Biochemist: An aspartate on a target loop faces a cluster of arginines in the starting binder. The target is a DUF4440 domain-containing protein from Hyellaceae.

Target sequence: MKISDEDFNELKDLEEKLWKAETRFDKNWMNKVLSSDFFEIGRSGKTYTREMTICCEPSEIPADLPLSNFKVSLIREDIAQVTYISSVNYQDGLEKGLRSSLWSKQSGEWKLEFHQGTPLYSAE

Starting minibinder, 85 residues: NKIIKILKKISKILVKIIEILQYILKKTDDKEIKKILIKIIKDLISILRRLFRILRRIAREYGEEDEETAEIERAIYALREAMYR

Co-folded model of the target and the binder:
Amino acid sequence: MKISDEDFNELKDLEEKLWKAETRFDKNWMNKVLSSDFFEIGRSGKTYTREMTICCEPSEIPADLPLSNFKVSLIREDIAQVTYISSVNYQDGLEKGLRSSLWSKQSGEWKLEFHQGTPLYSAE
Amino acid sequence: NKIIKILKKISKILVKIIEILQYILKKTDDKEIKKILIKIIKDLISILRRLFRILRRIAREYGEEDEETAEIERAIYALREAMYR
Repeated sequence: MKISDEDFNELKDLEEKLWKAETRFDKNWMNKVLSSDFFEIGRSGKTYTREMTICCEPSEIPADLPLSNFKVSLIREDIAQVTYISSVNYQDGLEKGLRSSLWSKQSGEWKLEFHQGTPLYSAE
Repeated sequence: NKIIKILKKISKILVKIIEILQYILKKTDDKEIKKILIKIIKDLISILRRLFRILRRIAREYGEEDEETAEIERAIYALREAMYR
């Protein structure tokens, strides 16, 4: 099943907005984008509720955009699996992660159902 | 291996200090104090990450990488996740 260019670009835009401080820390925007049952698993192995994700302290997000290796796989017409590599430029160096997001299309709008990050180590 | 043991101890102390600062950050309403705390926390996490790279390198050289090393790494990721998600 092939994703339309329109849906691909929309999902890419939405996912990238999660890596921009102005949208990531906009509670109104986050409440529109996150599904009611949203939760995520961090690289630490800890789980975070929808409320914890929305109600965190604003900060800079020094992430490289556009997201690298951005792929979308339609599981169903209205369910998309998104995968990519995140790159964040911390003081101590570049930190990469493998990311997976599950989106569902609800009433014509994509909503984020699940996000998980895992570590991706650079060679020394 | 005394060096590995010392590095593990220092890493665990730094994790605890950063956790305390993150707790204080959550309880602070002053905008200027928040800015200072966020900067300090980010700097300490960076120092801890550099320290952990040294610890892991030495532990691997001596064949002494263990679950405690992995727990410290997971704790460092949790410290970053606490800053935003």

Structural biologist: Every structure and every effect on binding here is computed, not measured.

Biochemist: What does R57T+R85W do to the binder?

Structural biologist: Binder Arg57 has no lasting target contact, and Arg85 rests against target Tyr48. The variant is predicted to bind better and becomes the incumbent, the design to build on. Thr57 also lacks a partner, while Trp85 meets target Ile61, Val88 and Tyr90. That hydrophobic packing may explain the gain, though neither mutation is tested alone.

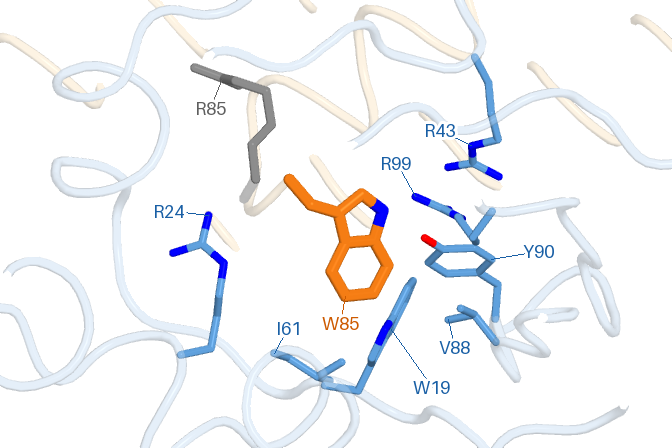
R85W near target Ile61, Val88 and Tyr90, with the old side chain gray, the new one orange and target residues blue. Each close-up shows one of several predicted models, with close polar atoms joined by dashes; only those that persist from model to model count as bonds in the text.

Biochemist: And R80K?

Structural biologist: Binder Arg80 lies against target Tyr90 and forms salt bridges with Asp92 and Glu95. Lysine is predicted to stabilize the complex and is kept. Its partners are the same, but binder Trp85 leaves target Ile61, gaining contact with Leu18 and Arg24 and a hydrogen bond to Glu40. Perhaps the smaller cation lets the tryptophan settle.

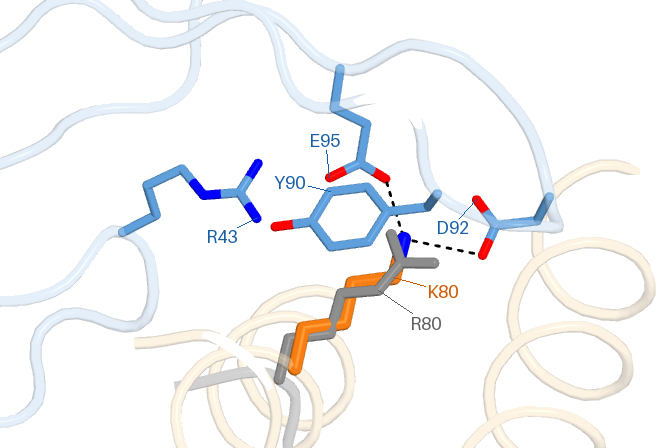
R80K beside target Tyr90, Asp92 and Glu95.

Biochemist: What about K34H+R53H?

Structural biologist: Binder Lys34 pairs with target Glu57, and binder Arg53 engages both the charge and backbone of target Asp92. This variant is predicted to bind worse than the incumbent. His34 hydrogen-bonds to Glu57, while His53 has no steady partner. Shorter, mostly neutral histidines probably replace these salt bridges poorly.

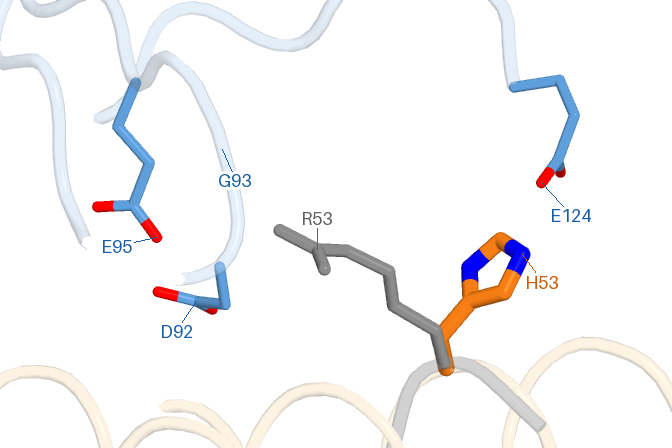
R53H near target Asp92 and Glu95.

Biochemist: And K34E+R53K, at the same positions?

Structural biologist: Starting from those same salt bridges, the pair is predicted to destabilize the complex. Binder Glu34 disengages, plausibly repelled by target Glu57, and binder Lys53 retains only the hydrogen bond to target Asp92's backbone. Either loss could matter.

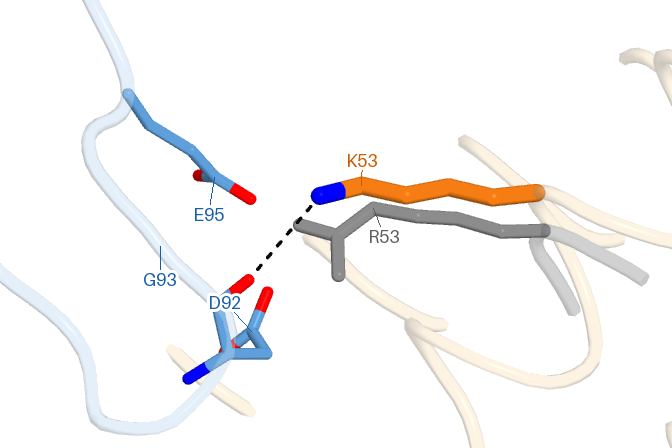
R53K near target Asp92, Gly93 and Glu95.

Biochemist: How does K42T+E81S fare?

Structural biologist: Binder Lys42 hydrogen-bonds to target Ser59. Binder Glu81 hydrogen-bonds to the backbone of target Arg43 and Ser44 and the side chains of Ser44 and Tyr48. The variant is predicted to bind far worse. No reliable arrangement of the complex emerges, so disruption of that network is only a plausible cause.

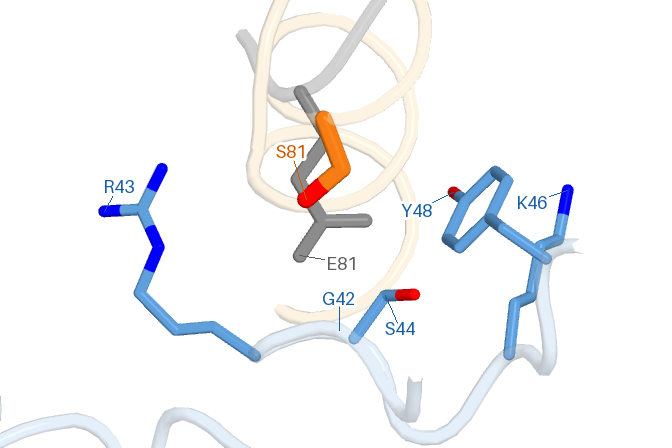
E81S among target Arg43, Ser44 and Tyr48.

Biochemist: What happens with K80E?

Structural biologist: Binder Lys80 bridges target Asp92 and Glu95. Reversing its charge is predicted to destabilize the complex. Glu80 still touches target Tyr90 and gains a salt bridge with Arg43, but sits near Glu95. Repulsion and two lost bridges probably outweigh the new one.

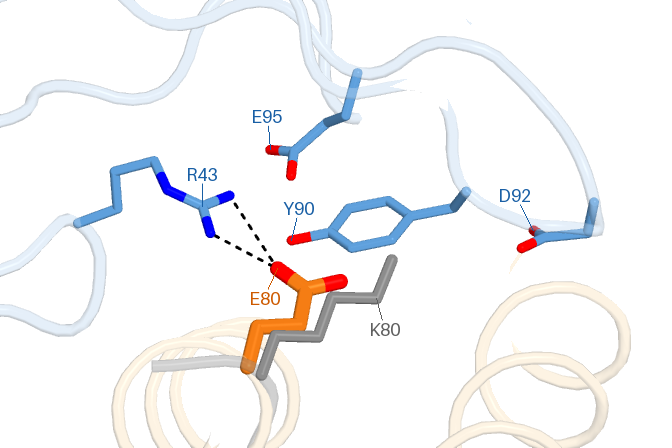
K80E beside target Arg43, Tyr90, Asp92 and Glu95.

Biochemist: And S46G+R53K?

Structural biologist: Binder Ser46 only grazes target Gln91 and Asp92, while binder Arg53 pairs with that aspartate. Predicted binding is far worse. Lys53 again keeps just the backbone hydrogen bond, and binder Asp43 and Lys80 lose their links to target Gln91 and Asp92, respectively. Glycine may loosen the binder's second helix, but its share isn't isolated.

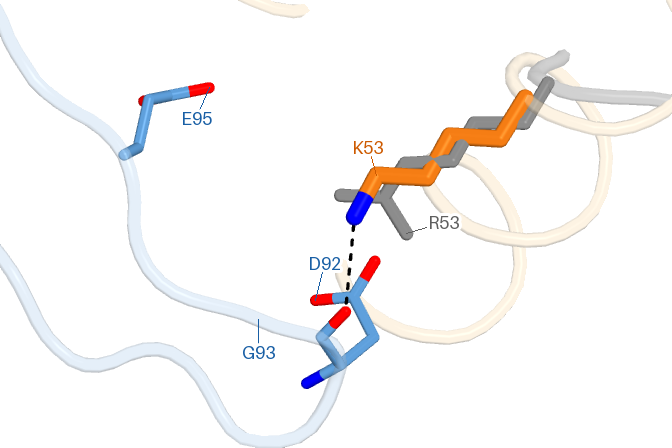
R53K alongside target Asp92, Gly93 and Glu95.

Biochemist: What comes of S46M+E81F?

Structural biologist: Binder Ser46 makes little contact, whereas Glu81 holds its hydrogen-bond network. Together the mutations are predicted to destabilize the complex greatly, and the binder cannot be placed with confidence. Phenylalanine cannot accept those hydrogen bonds, a likely problem, though methionine may contribute.

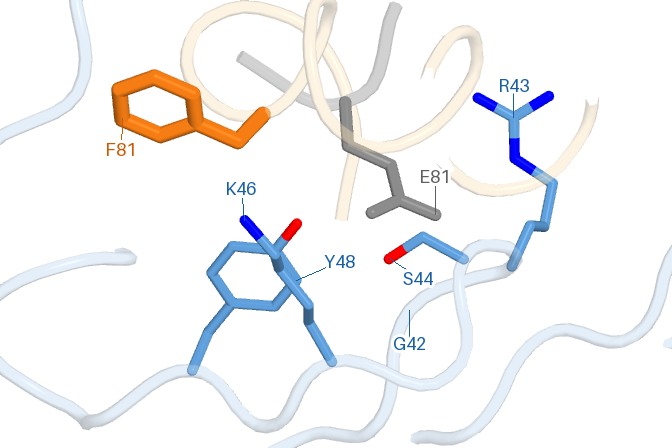
E81F among target Gly42, Arg43, Ser44 and Tyr48.

Biochemist: How about R49H+Y77F?

Structural biologist: Binder Arg49 touches target Asp92 and pairs with Glu95. Binder Tyr77 lies against target Arg43, Ser44 and Pro119. This variant is predicted to bind better and becomes the incumbent. His49 hydrogen-bonds to both acids, and Phe77 keeps the same packing partners. Histidine may fit the acids more neatly, and the tyrosine hydroxyl looks dispensable, but the credit can't be divided.

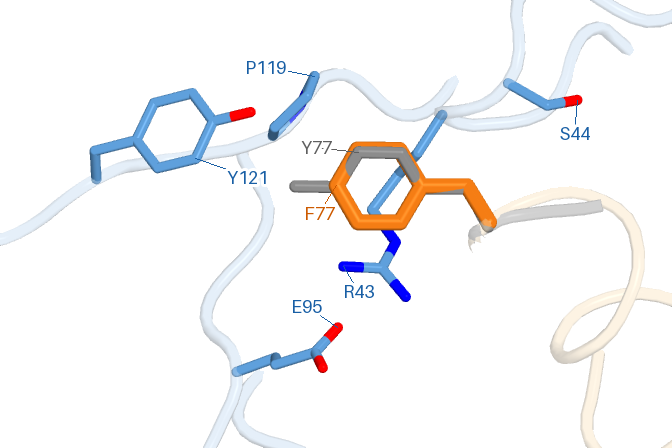
Y77F against target Arg43, Ser44 and Pro119.

Biochemist: What does E73F do?

Structural biologist: Binder Glu73 touches target Tyr121 and hydrogen-bonds to it. With phenylalanine, the design is predicted to bind far worse. The ring still meets Tyr121, but the hydrogen bond disappears, as does binder Arg74's contact with target Ser44. Packing alone seems a poor substitute.

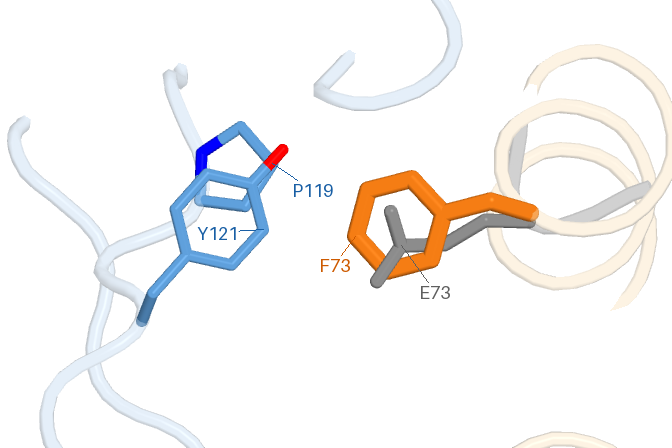
E73F near target Pro119 and Tyr121.

Biochemist: And H49I+R74Y?

Structural biologist: Binder His49 bonds to target Asp92 and Glu95, and binder Arg74 leans on target Ser44. A large destabilization is predicted. Both replacements still pack, but Ile49's side chain cannot hydrogen-bond, and binder Arg50 lets go of target Gln91 and Asp92. Stripping polar partners from this loop is probably costly, although Tyr74 may share responsibility.

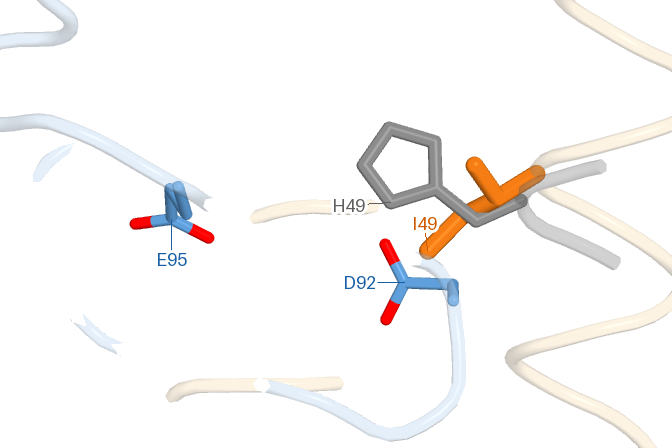
H49I beside target Asp92 and Glu95.

Biochemist: What about E81T?

Structural biologist: Binder Glu81 ties together target Arg43, Ser44 and Tyr48. This single mutant is predicted to bind far worse. Thr81 merely rests on Tyr48, and binder Lys42 and Trp85 also lose hydrogen bonds. This isolates the glutamate's importance and suggests that both its reach and its carboxylate matter.

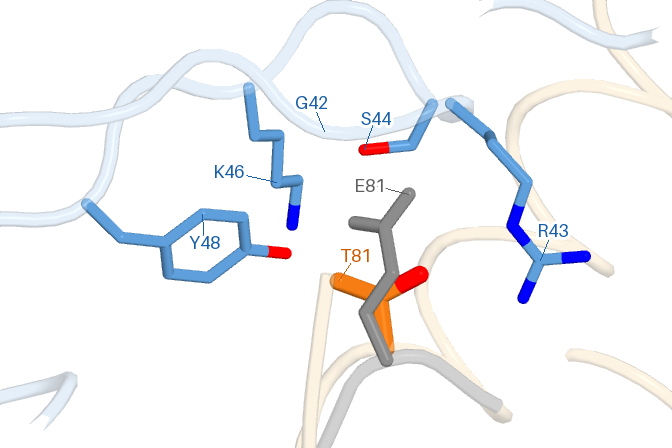
E81T among target Arg43, Ser44 and Tyr48.

Biochemist: How does F77H+Y84F compare?

Structural biologist: Binder Phe77 covers target Arg43, Ser44 and Pro119, while binder Tyr84 touches target Pro62 and Tyr90. The pair is predicted to destabilize the complex. Phe84 adds target Ile61 and Val88, but His77 loses Pro119, and binder Trp85 slips off target Arg24. The lost packing may outweigh the gains.

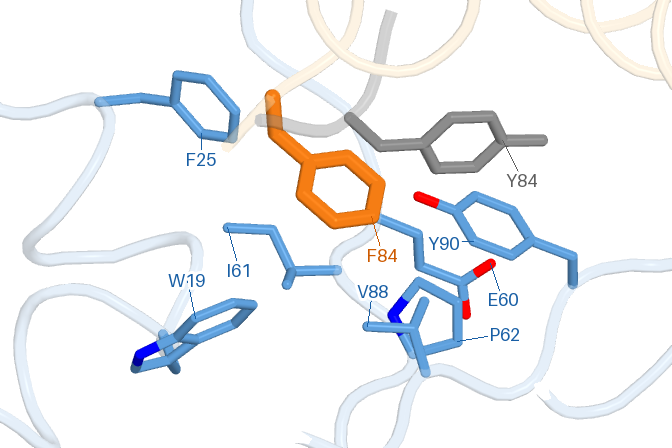
Y84F near target Ile61, Pro62, Val88 and Tyr90.

Biochemist: And F77W+K80M?

Structural biologist: Binder Phe77 sits on that same patch, and binder Lys80 bridges target Asp92 and Glu95. The variant is predicted to bind far worse. Trp77 adds contact with target Tyr121 and a hydrogen bond to Glu95, while Met80 keeps only target Tyr90. Binder His49, Arg53 and Glu73 each lose a polar interaction. The missing charge, the bulkier ring or both could be responsible.

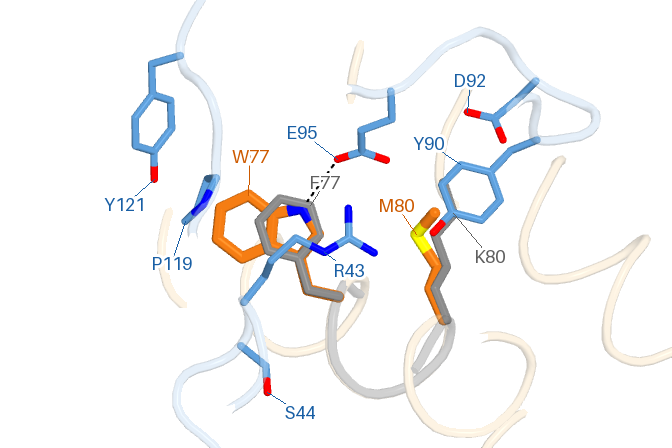
F77W+K80M near target Tyr90, Asp92, Glu95, Pro119 and Tyr121.

Biochemist: What follows from E73G+W85D?

Structural biologist: Binder Glu73 bonds to target Tyr121. Binder Trp85 now nestles among target Leu18, Trp19, Arg24, Glu40 and His115. These mutations are predicted to destabilize the complex. Gly73 loses contact, and Asp85 makes only a backbone hydrogen bond to target Arg24. Vacating the pocket probably hurts, though the contacts don't explain why this costs less than E73F.

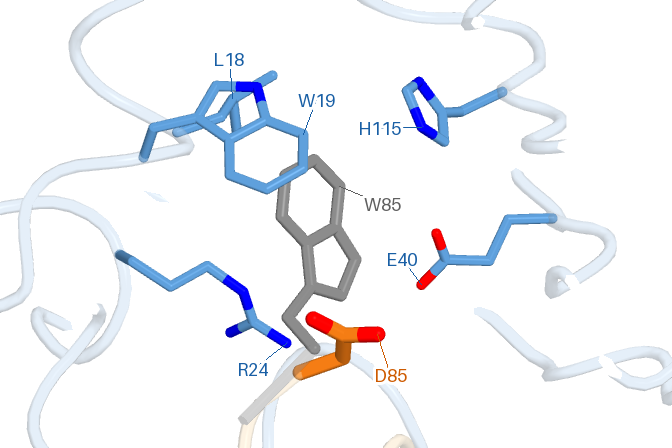
W85D among target Leu18, Trp19, Arg24, Glu40 and His115.

Biochemist: And R56Q+E81F?

Structural biologist: Binder Arg56 just brushes target Tyr121, while binder Glu81 holds target Arg43, Ser44 and Tyr48. The variant is predicted to bind far worse, with no trustworthy placement from which to read contacts. Losing the glutamate is the likelier cause, given E81T.

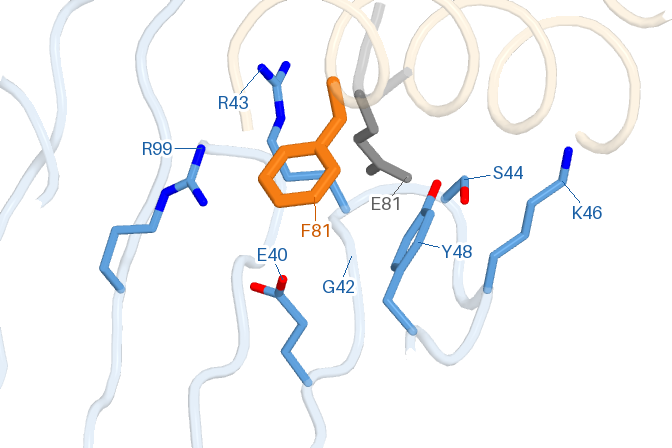
E81F near target Glu40, Arg43, Ser44 and Tyr48.

Biochemist: Which design comes out best overall?

Structural biologist: The incumbent carrying R49H+R57T+Y77F+R80K+R85W, which is predicted to bind far better than the start and has a confidently modelled interface.

Its sequence: NKIIKILKKISKILVKIIEILQYILKKTDDKEIKKILIKIIKDLISILHRLFRILRTIAREYGEEDEETAEIERAIFALKEAMYW

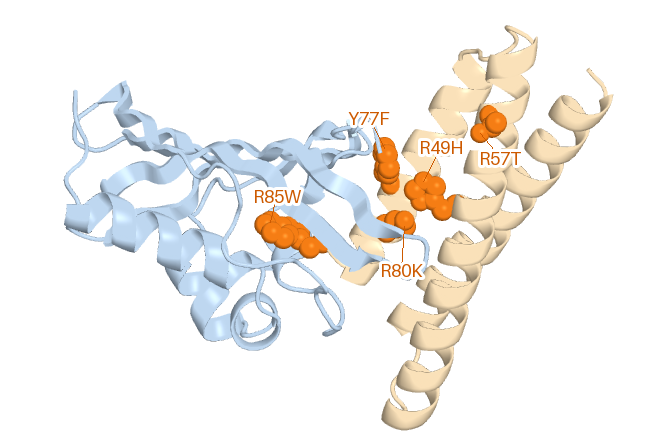
The final complex, target pale blue and binder pale orange, with side chains that differ from the start as orange spheres.

Biochemist: So what does this target want from a binder?

Structural biologist: The predictions favor glutamate at binder position 81, hydrogen-bonding to target Arg43, Ser44 and Tyr48, and another at 73 for target Tyr121. Target Asp92 and Glu95 suit cations and hydrogen-bond donors, here binder Lys80, Arg53 and His49, while target Glu57 pairs with binder Lys34. Binder Phe77, Tyr84 and Trp85 supply aromatic packing.

The evidence is cleanest at binder positions 73, 80 and 81, each mutated alone. The predictions argue against replacing either glutamate or putting an acid at 80. Less certainly, because the mutations come in pairs, they disfavor glycine at 46, nonpolar residues at 49 or 80, shortening Arg53, and giving up Lys34 or Trp85.